Mutating a nanobody against a DJ-1/PfpI family protein

The target is a DJ-1/PfpI family protein from Bacteroides thetaiotaomicron.

Target sequence: MKQEILFILLKDFADWEGAYIAPYLNYGCGPDIESKYVVKTVSVTKAPVVSCGGFTVLPNYSIDDIPADYAGIVYLLD

Starting nanobody, numbered sequentially along the chain: QVQLQESGGGLVQAGGSLRLSCAASGNIDNVLFEGWYRQAPGKEREFVAGILRGISTYYADSVKGRFTISRDNAKNTVYLQMNSLKPEDTAVYYCAVLVIGSGTGSRLSRYWGQGTQVTVSS

Folding the sequences together gives this model.
């Protein structure tokens, strides 16, 4: 079971702050490397959050719905 | 941990106003979220208003335009100004704080206040 790492999406978050790290966490770095992680997005509600670059992101969780068994790792994207 | 002290609840007539306060103390160096929730008899606790990372405010649709959340950074206190109160706002109001922990990870810890009763009479 992959462990969930949480990306907290602030209003107008900077697209680049998560863009490099998220693929590493989801897919690993290199052929034949399987990541044990998966990235999940979080905001205060489940409503869409628009990034600084204009991308609309639907959070996977609200701050009230975070599963207890996530990896204990949180990134703030602002 | 974190200790939260709520105050400001009471009995008020419909159309009236109340201001709730939530003073935070303890290990509050890295607060992610500060918010107010409410629970009416026979209902589940529901989100009312919150501040994400001390900047972005959020409101439930049922309170938009009537309630205002704010904070005093010097006192580590969050306020909920409740105007144009209605009988359906009657509930126990809880403040909650979500803190990003130190140590080996960025684990989130959630803390709750004891609750303060708001009763709006018609």

All structures and outcomes here come from computation, not from experiment.

1. Q: The binder's Phe33 touches target Val44 and Ile63, while its Arg107 and Leu108 hydrogen-bond to target Tyr70. Is binding lost with Phe33 to Met, Arg107 to Ile and Leu108 to Tyr? A: Yes, predicted binding declines sharply, and the starting design remains the template for the next round. No reliable pose emerges, so contacts cannot explain the loss.

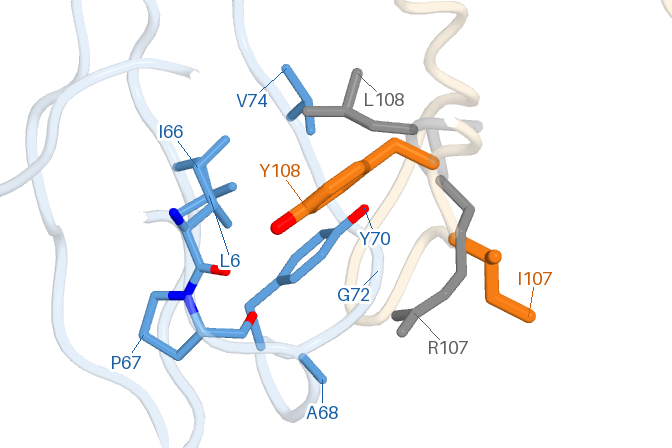
Leu108 to Tyr and Arg107 to Ile, overlaid on the earlier pose near target Ala68, Tyr70 and Val74, with old side chains gray, new ones orange and target residues blue. Throughout, dashed lines are the polar contacts of just the one model drawn; some don't hold up in repeat predictions, and the text doesn't count them.

2. Q: Binder Ser56 touches target Lys11, Gly105 grazes target Gly72, and Arg107 hydrogen-bonds to the target backbone at Ala68 and Tyr70. After Ser56 to Trp, Gly105 to Ala and Arg107 to Met, does the nanobody bind more or less avidly? A: Less avidly, the prediction says, so the template stays. The pose shifts: Trp56 reaches target Leu10 and Leu77, while Ala105 and Met107 only skim the surface. Losing arginine's hydrogen bonds may contribute.

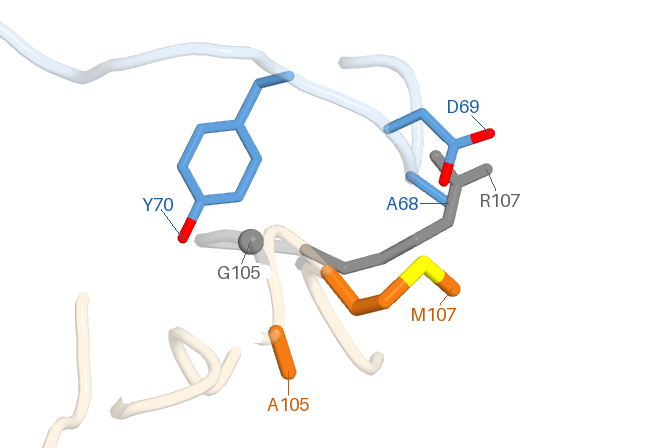
Arg107 to Met and Gly105 to Ala near target Ala68, Asp69 and Tyr70, with the old binder overlaid on the new pose.

3. Q: Consider Arg53 to Leu, Ile100 to Pro and Ser106 to Arg. Arg53 touches target Leu10 and Leu76, Ile100 also meets Leu76, and Ser106 pairs backbones with target Gly72. Do these mutations raise, lower or preserve binding? A: They raise predicted binding, giving a new template. In a shifted pose, Leu53 meets target Leu10 and Tyr75, Pro100 meets target Ile73, and Arg106 pairs backbones with target Tyr70. Leucine plausibly suits that nonpolar patch better than arginine, though no mutation can be credited alone.

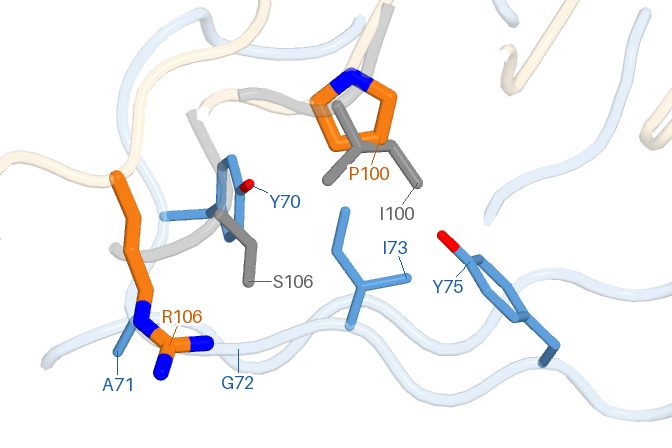
Ser106 to Arg and Ile100 to Pro near target Tyr70, Ile73 and Tyr75, with the old binder overlaid on the new pose.

4. Q: The binder's Thr57 and Leu108 make backbone hydrogen bonds to target Lys11 and Ala68, respectively. Is Thr57 to Ile with Leu108 to Pro an upgrade? A: No, a large predicted downgrade, and it is dropped. The pose is uncertain, but proline lacks a backbone amide hydrogen and could disrupt the pairing with Ala68.

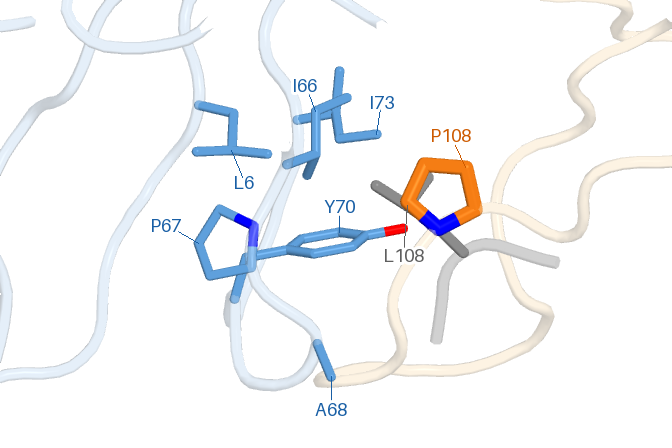
Leu108 to Pro beside target Ile66, Ala68 and Tyr70.

5. Q: Binder Leu52 nestles among target Ile8, Leu10, Val44 and Ile63, Ser56 brushes target Leu10 and Lys11, and Arg107 forms a salt bridge with target Asp69. Is binding preserved with Leu52 to Val, Ser56 to Phe and Arg107 to Gln? A: No, predicted binding is greatly reduced, and the template stands. Without a dependable pose, we can only suspect that valine underfills the hydrophobic patch and that neutral glutamine forfeits the salt bridge.

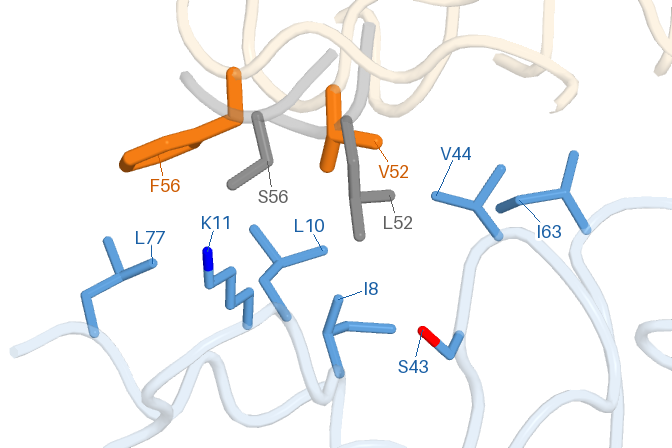
Leu52 to Val and Ser56 to Phe near target Ile8, Leu10, Lys11 and Val44.

6. Q: Assume Phe33 to Ile and Leu108 to Met are introduced, where Phe33 touches target Val44 and Ile63, and Leu108 touches target Ile66, Ala68 and Tyr70. Is binding predicted to drop? A: Yes, predicted to drop, so neither is kept. Both new residues retain those partners, though binder Leu32 loses target Ile63 as binder Phe47 gains it. The contacts explain little, and poorer shape matching is one possibility.

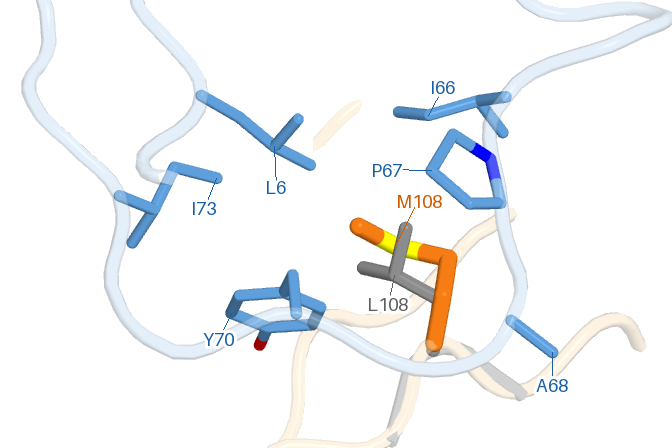
Leu108 to Met among target Ile66, Ala68 and Tyr70.

7. Q: Binder Phe33 rests against target Val44 and Ile63, Pro100 against target Ile73, and Arg107 pairs with target Asp69. Is binding lost with Phe33 to Ile, Pro100 to Phe and Arg107 to Met? A: Yes, computed binding declines steeply, leaving the template unchanged. No convincing pose results, but losing proline's rigidity and arginine's charge could both matter.

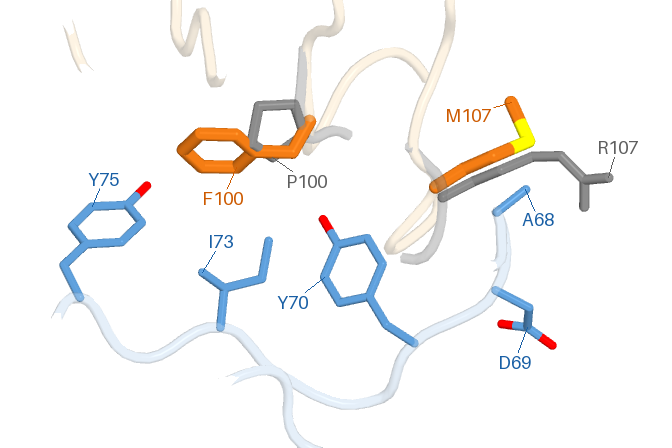
Pro100 to Phe and Arg107 to Met near target Asp69, Tyr70 and Ile73.

8. Q: Binder Phe33 and Leu52 share target Val44 and Ile63, and Pro100 touches target Ile73. After Phe33 to Ser, Leu52 to Gly and Pro100 to Gly, does the nanobody bind more or less avidly? A: Far less avidly, by prediction, and the variant is discarded. Its placement is unresolved, but stripping these side chains probably sacrifices hydrophobic burial and loosens the loops.

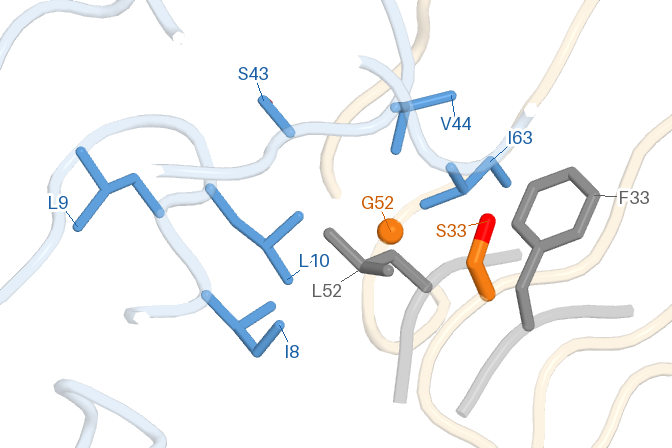
Leu52 to Gly and Phe33 to Ser near target Ile8, Val44 and Ile63.

9. Q: Consider Tyr58 to Met, Arg107 to His and Leu108 to Tyr. Tyr58 touches target Lys11 and Val44, Arg107 pairs with target Asp69, and Leu108 lies against target Ile66, Ala68 and Tyr70. Does this raise, lower or preserve binding? A: It lowers predicted binding greatly, and the template holds. No trustworthy pose is available, though tyrosine may crowd leucine's site, and mostly neutral histidine is a poor partner for aspartate.

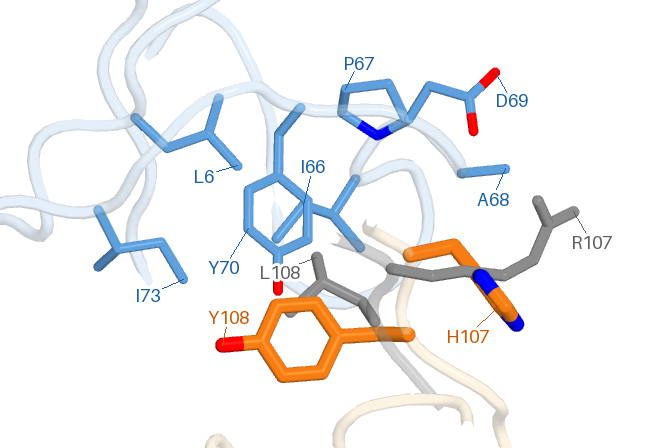
Leu108 to Tyr and Arg107 to His near target Ile66, Asp69 and Tyr70.

10. Q: Binder Leu52 contacts target Ile8, Leu10, Val44 and Ile63, while Ser56 grazes target Leu10 and Lys11. Is Leu52 to Tyr with Ser56 to Thr an upgrade? A: No, a severe computed downgrade, so both are set aside. The pose is unclear, but tyrosine's ring and hydroxyl may fit this aliphatic patch badly.

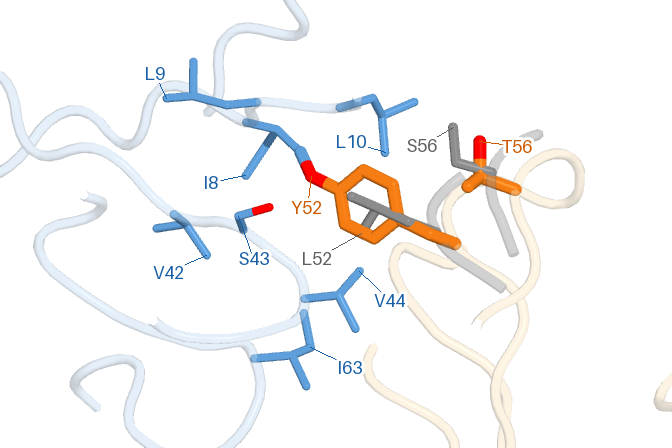
Leu52 to Tyr and Ser56 to Thr near target Ile8, Leu10 and Val44.

11. Q: Binder Val31 and Thr104 have no lasting target contact, and Ser56 only brushes target Leu10 and Lys11. Is binding preserved with Val31 to Pro, Ser56 to Asp and Thr104 to Ser? A: Preserved and improved in the prediction, and this becomes the template. Asp56 settles against Leu10 and Lys11 and hydrogen-bonds to the Lys11 backbone, while binder Tyr58 gains a hydrogen bond to target Ser43. Aspartate is a good acceptor and may help here, although Pro31 and Ser104, still without steady contacts, could act through loop shape.

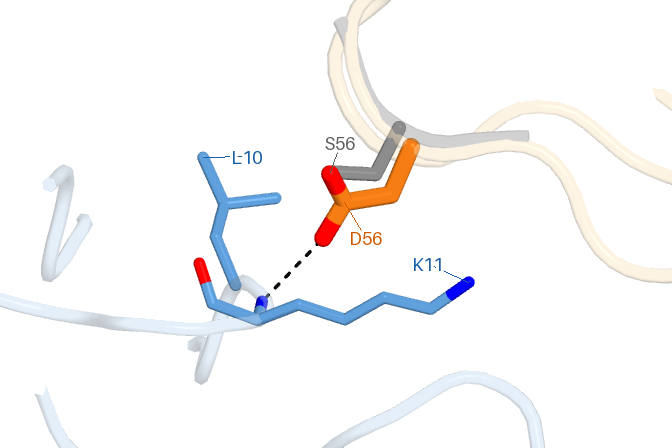
Ser56 to Asp beside target Leu10 and Lys11.

12. Q: Assume Leu52 to Lys, Leu98 to Phe and Gly101 to Phe are introduced. Leu52 touches target Ile8, Leu10 and Val44, Leu98 touches target Ile63, and the Gly101 backbone hydrogen-bonds to target Tyr70. Is binding predicted to drop? A: Yes, predicted to drop a long way, so the template stays. No pose is credible, but burying lysine's charge among nonpolar residues is a likely cost, as is the added aromatic bulk.

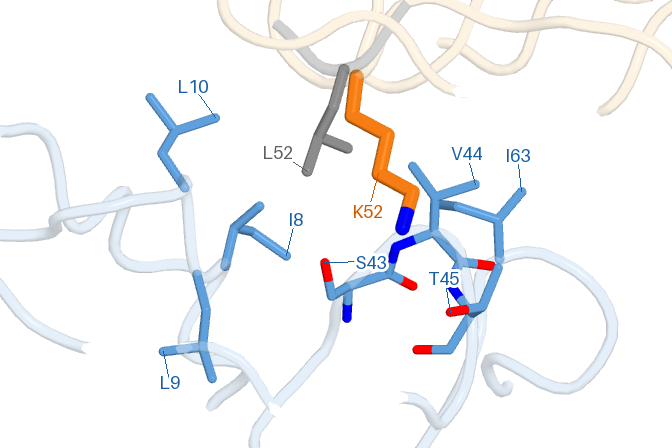
Leu52 to Lys, overlaid on the earlier pose near target Ile8, Leu10 and Val44.

13. Q: Binder Leu53 touches target Ile8, Leu10 and Tyr75, and Leu108 touches target Ile66, Ala68 and Tyr70. Is binding lost with Leu53 to Tyr and Leu108 to Ile? A: No, a gain is predicted, and both enter the template. Tyr53 trades Ile8 for target Leu77. Ile108 keeps Ile66, Tyr70 and the backbone bond with Ala68, and binder Pro100 now also reaches Tyr70. The ring may cover its patch better, or isoleucine may seat the loop better; this round cannot separate them.

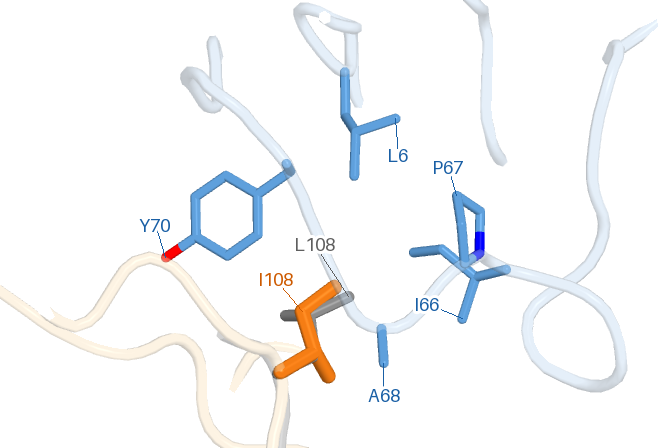
Leu108 to Ile among target Ile66, Ala68 and Tyr70.

14. Q: Binder Asp56 engages target Leu10 and Lys11, and Leu98 touches target Ile63. After Asp56 to Asn and Leu98 to Phe, does the nanobody bind more or less avidly? A: Much less avidly, as modelled, so neither is adopted. Both new residues keep those contacts, but binder Pro100 loses target Tyr70, and Ile108 loses its backbone bond with target Ala68. Phenylalanine may displace their loop, CDR3, and removing a negative charge beside Lys11 may also hurt.

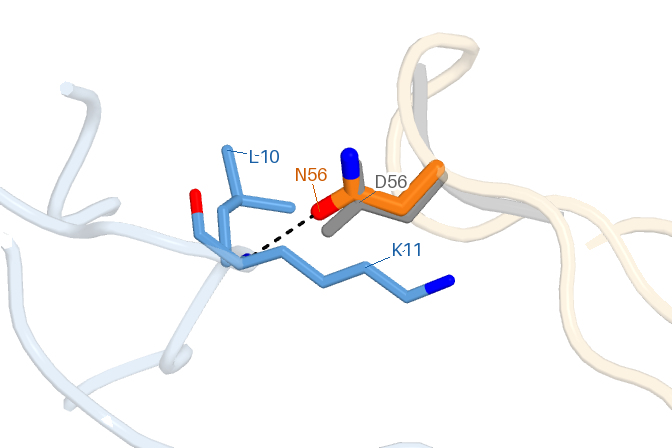
Asp56 to Asn beside target Leu10 and Lys11.

15. Q: Consider Phe33 to Val, Ile55 to Val and Leu98 to Ser. Phe33 touches target Val44 and Ile63, Ile55 touches target Leu10, and Leu98 also meets Ile63. Does this raise, lower or preserve binding? A: It lowers predicted binding sharply, and the template is retained. The smaller residues keep their partners but probably bury less surface. Binder Pro100 again loses target Tyr70, and Ile108 its bond with target Ala68. A new salt bridge from binder Arg110 to target Asp64 apparently cannot compensate.

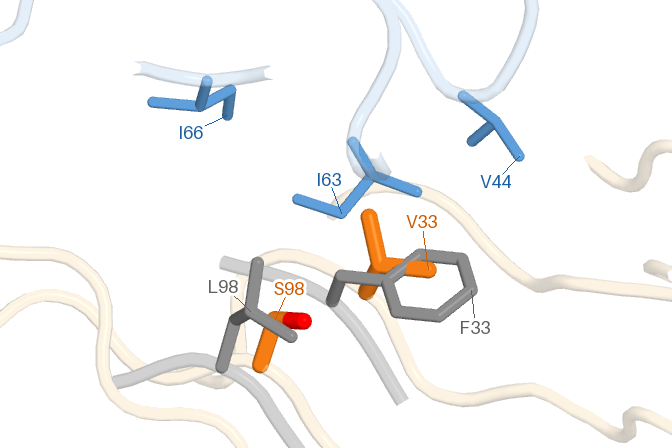
Phe33 to Val and Leu98 to Ser near target Val44, Ile63 and Ile66.

16. Q: Binder Leu32 touches target Ile8 and Ile63, and Phe33 touches target Val44 and Ile63. Is Leu32 to Pro with Phe33 to Met an upgrade? A: No, a large predicted downgrade, and it is not kept. With the pose in doubt, a distorted CDR1 loop and lost aromatic packing remain guesses.

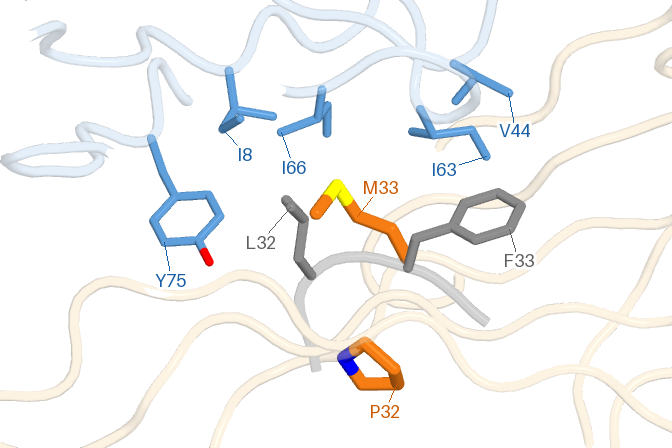
Phe33 to Met and Leu32 to Pro near target Ile8, Val44 and Ile63.

The best design, predicted to bind far better than the start, is the template from round 13: QVQLQESGGGLVQAGGSLRLSCAASGNIDNPLFEGWYRQAPGKEREFVAGILYGIDTYYADSVKGRFTISRDNAKNTVYLQMNSLKPEDTAVYYCAVLVPGSGSGRRISRYWGQGTQVTVSS

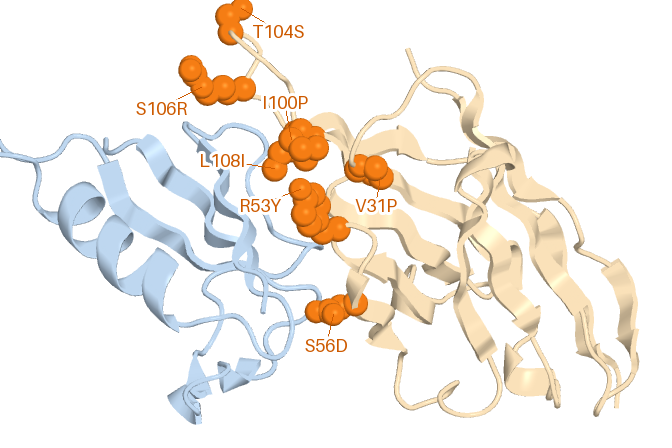
The final complex, with the target pale blue, the binder pale orange and side chains that differ from the start as orange spheres.

What does this target want from a binder? Every round combines mutations, so preferences at single positions are inferences. The predictions favor hydrophobic cover for target Ile8, Leu10, Val44 and Ile63, supplied by binder Leu32, Phe33, Leu52 and Leu98. Nearby they favor an aromatic Tyr53 against target Tyr75 and Leu77, an acidic Asp56 beside target Lys11, and Tyr58 hydrogen-bonded to target Ser43.

Along target Ile66 to Ile73, they favor a closely seated CDR3: a compact Pro100, backbone hydrogen bonds from Gly101, Arg106 and Ile108, a positive Arg107 facing target Asp69, and a branched aliphatic side chain at 108. They disfavor variants that replace binder Phe33 or Arg107, resize Leu52 or Leu98, put a charge at 52, or place proline, methionine or tyrosine at 108.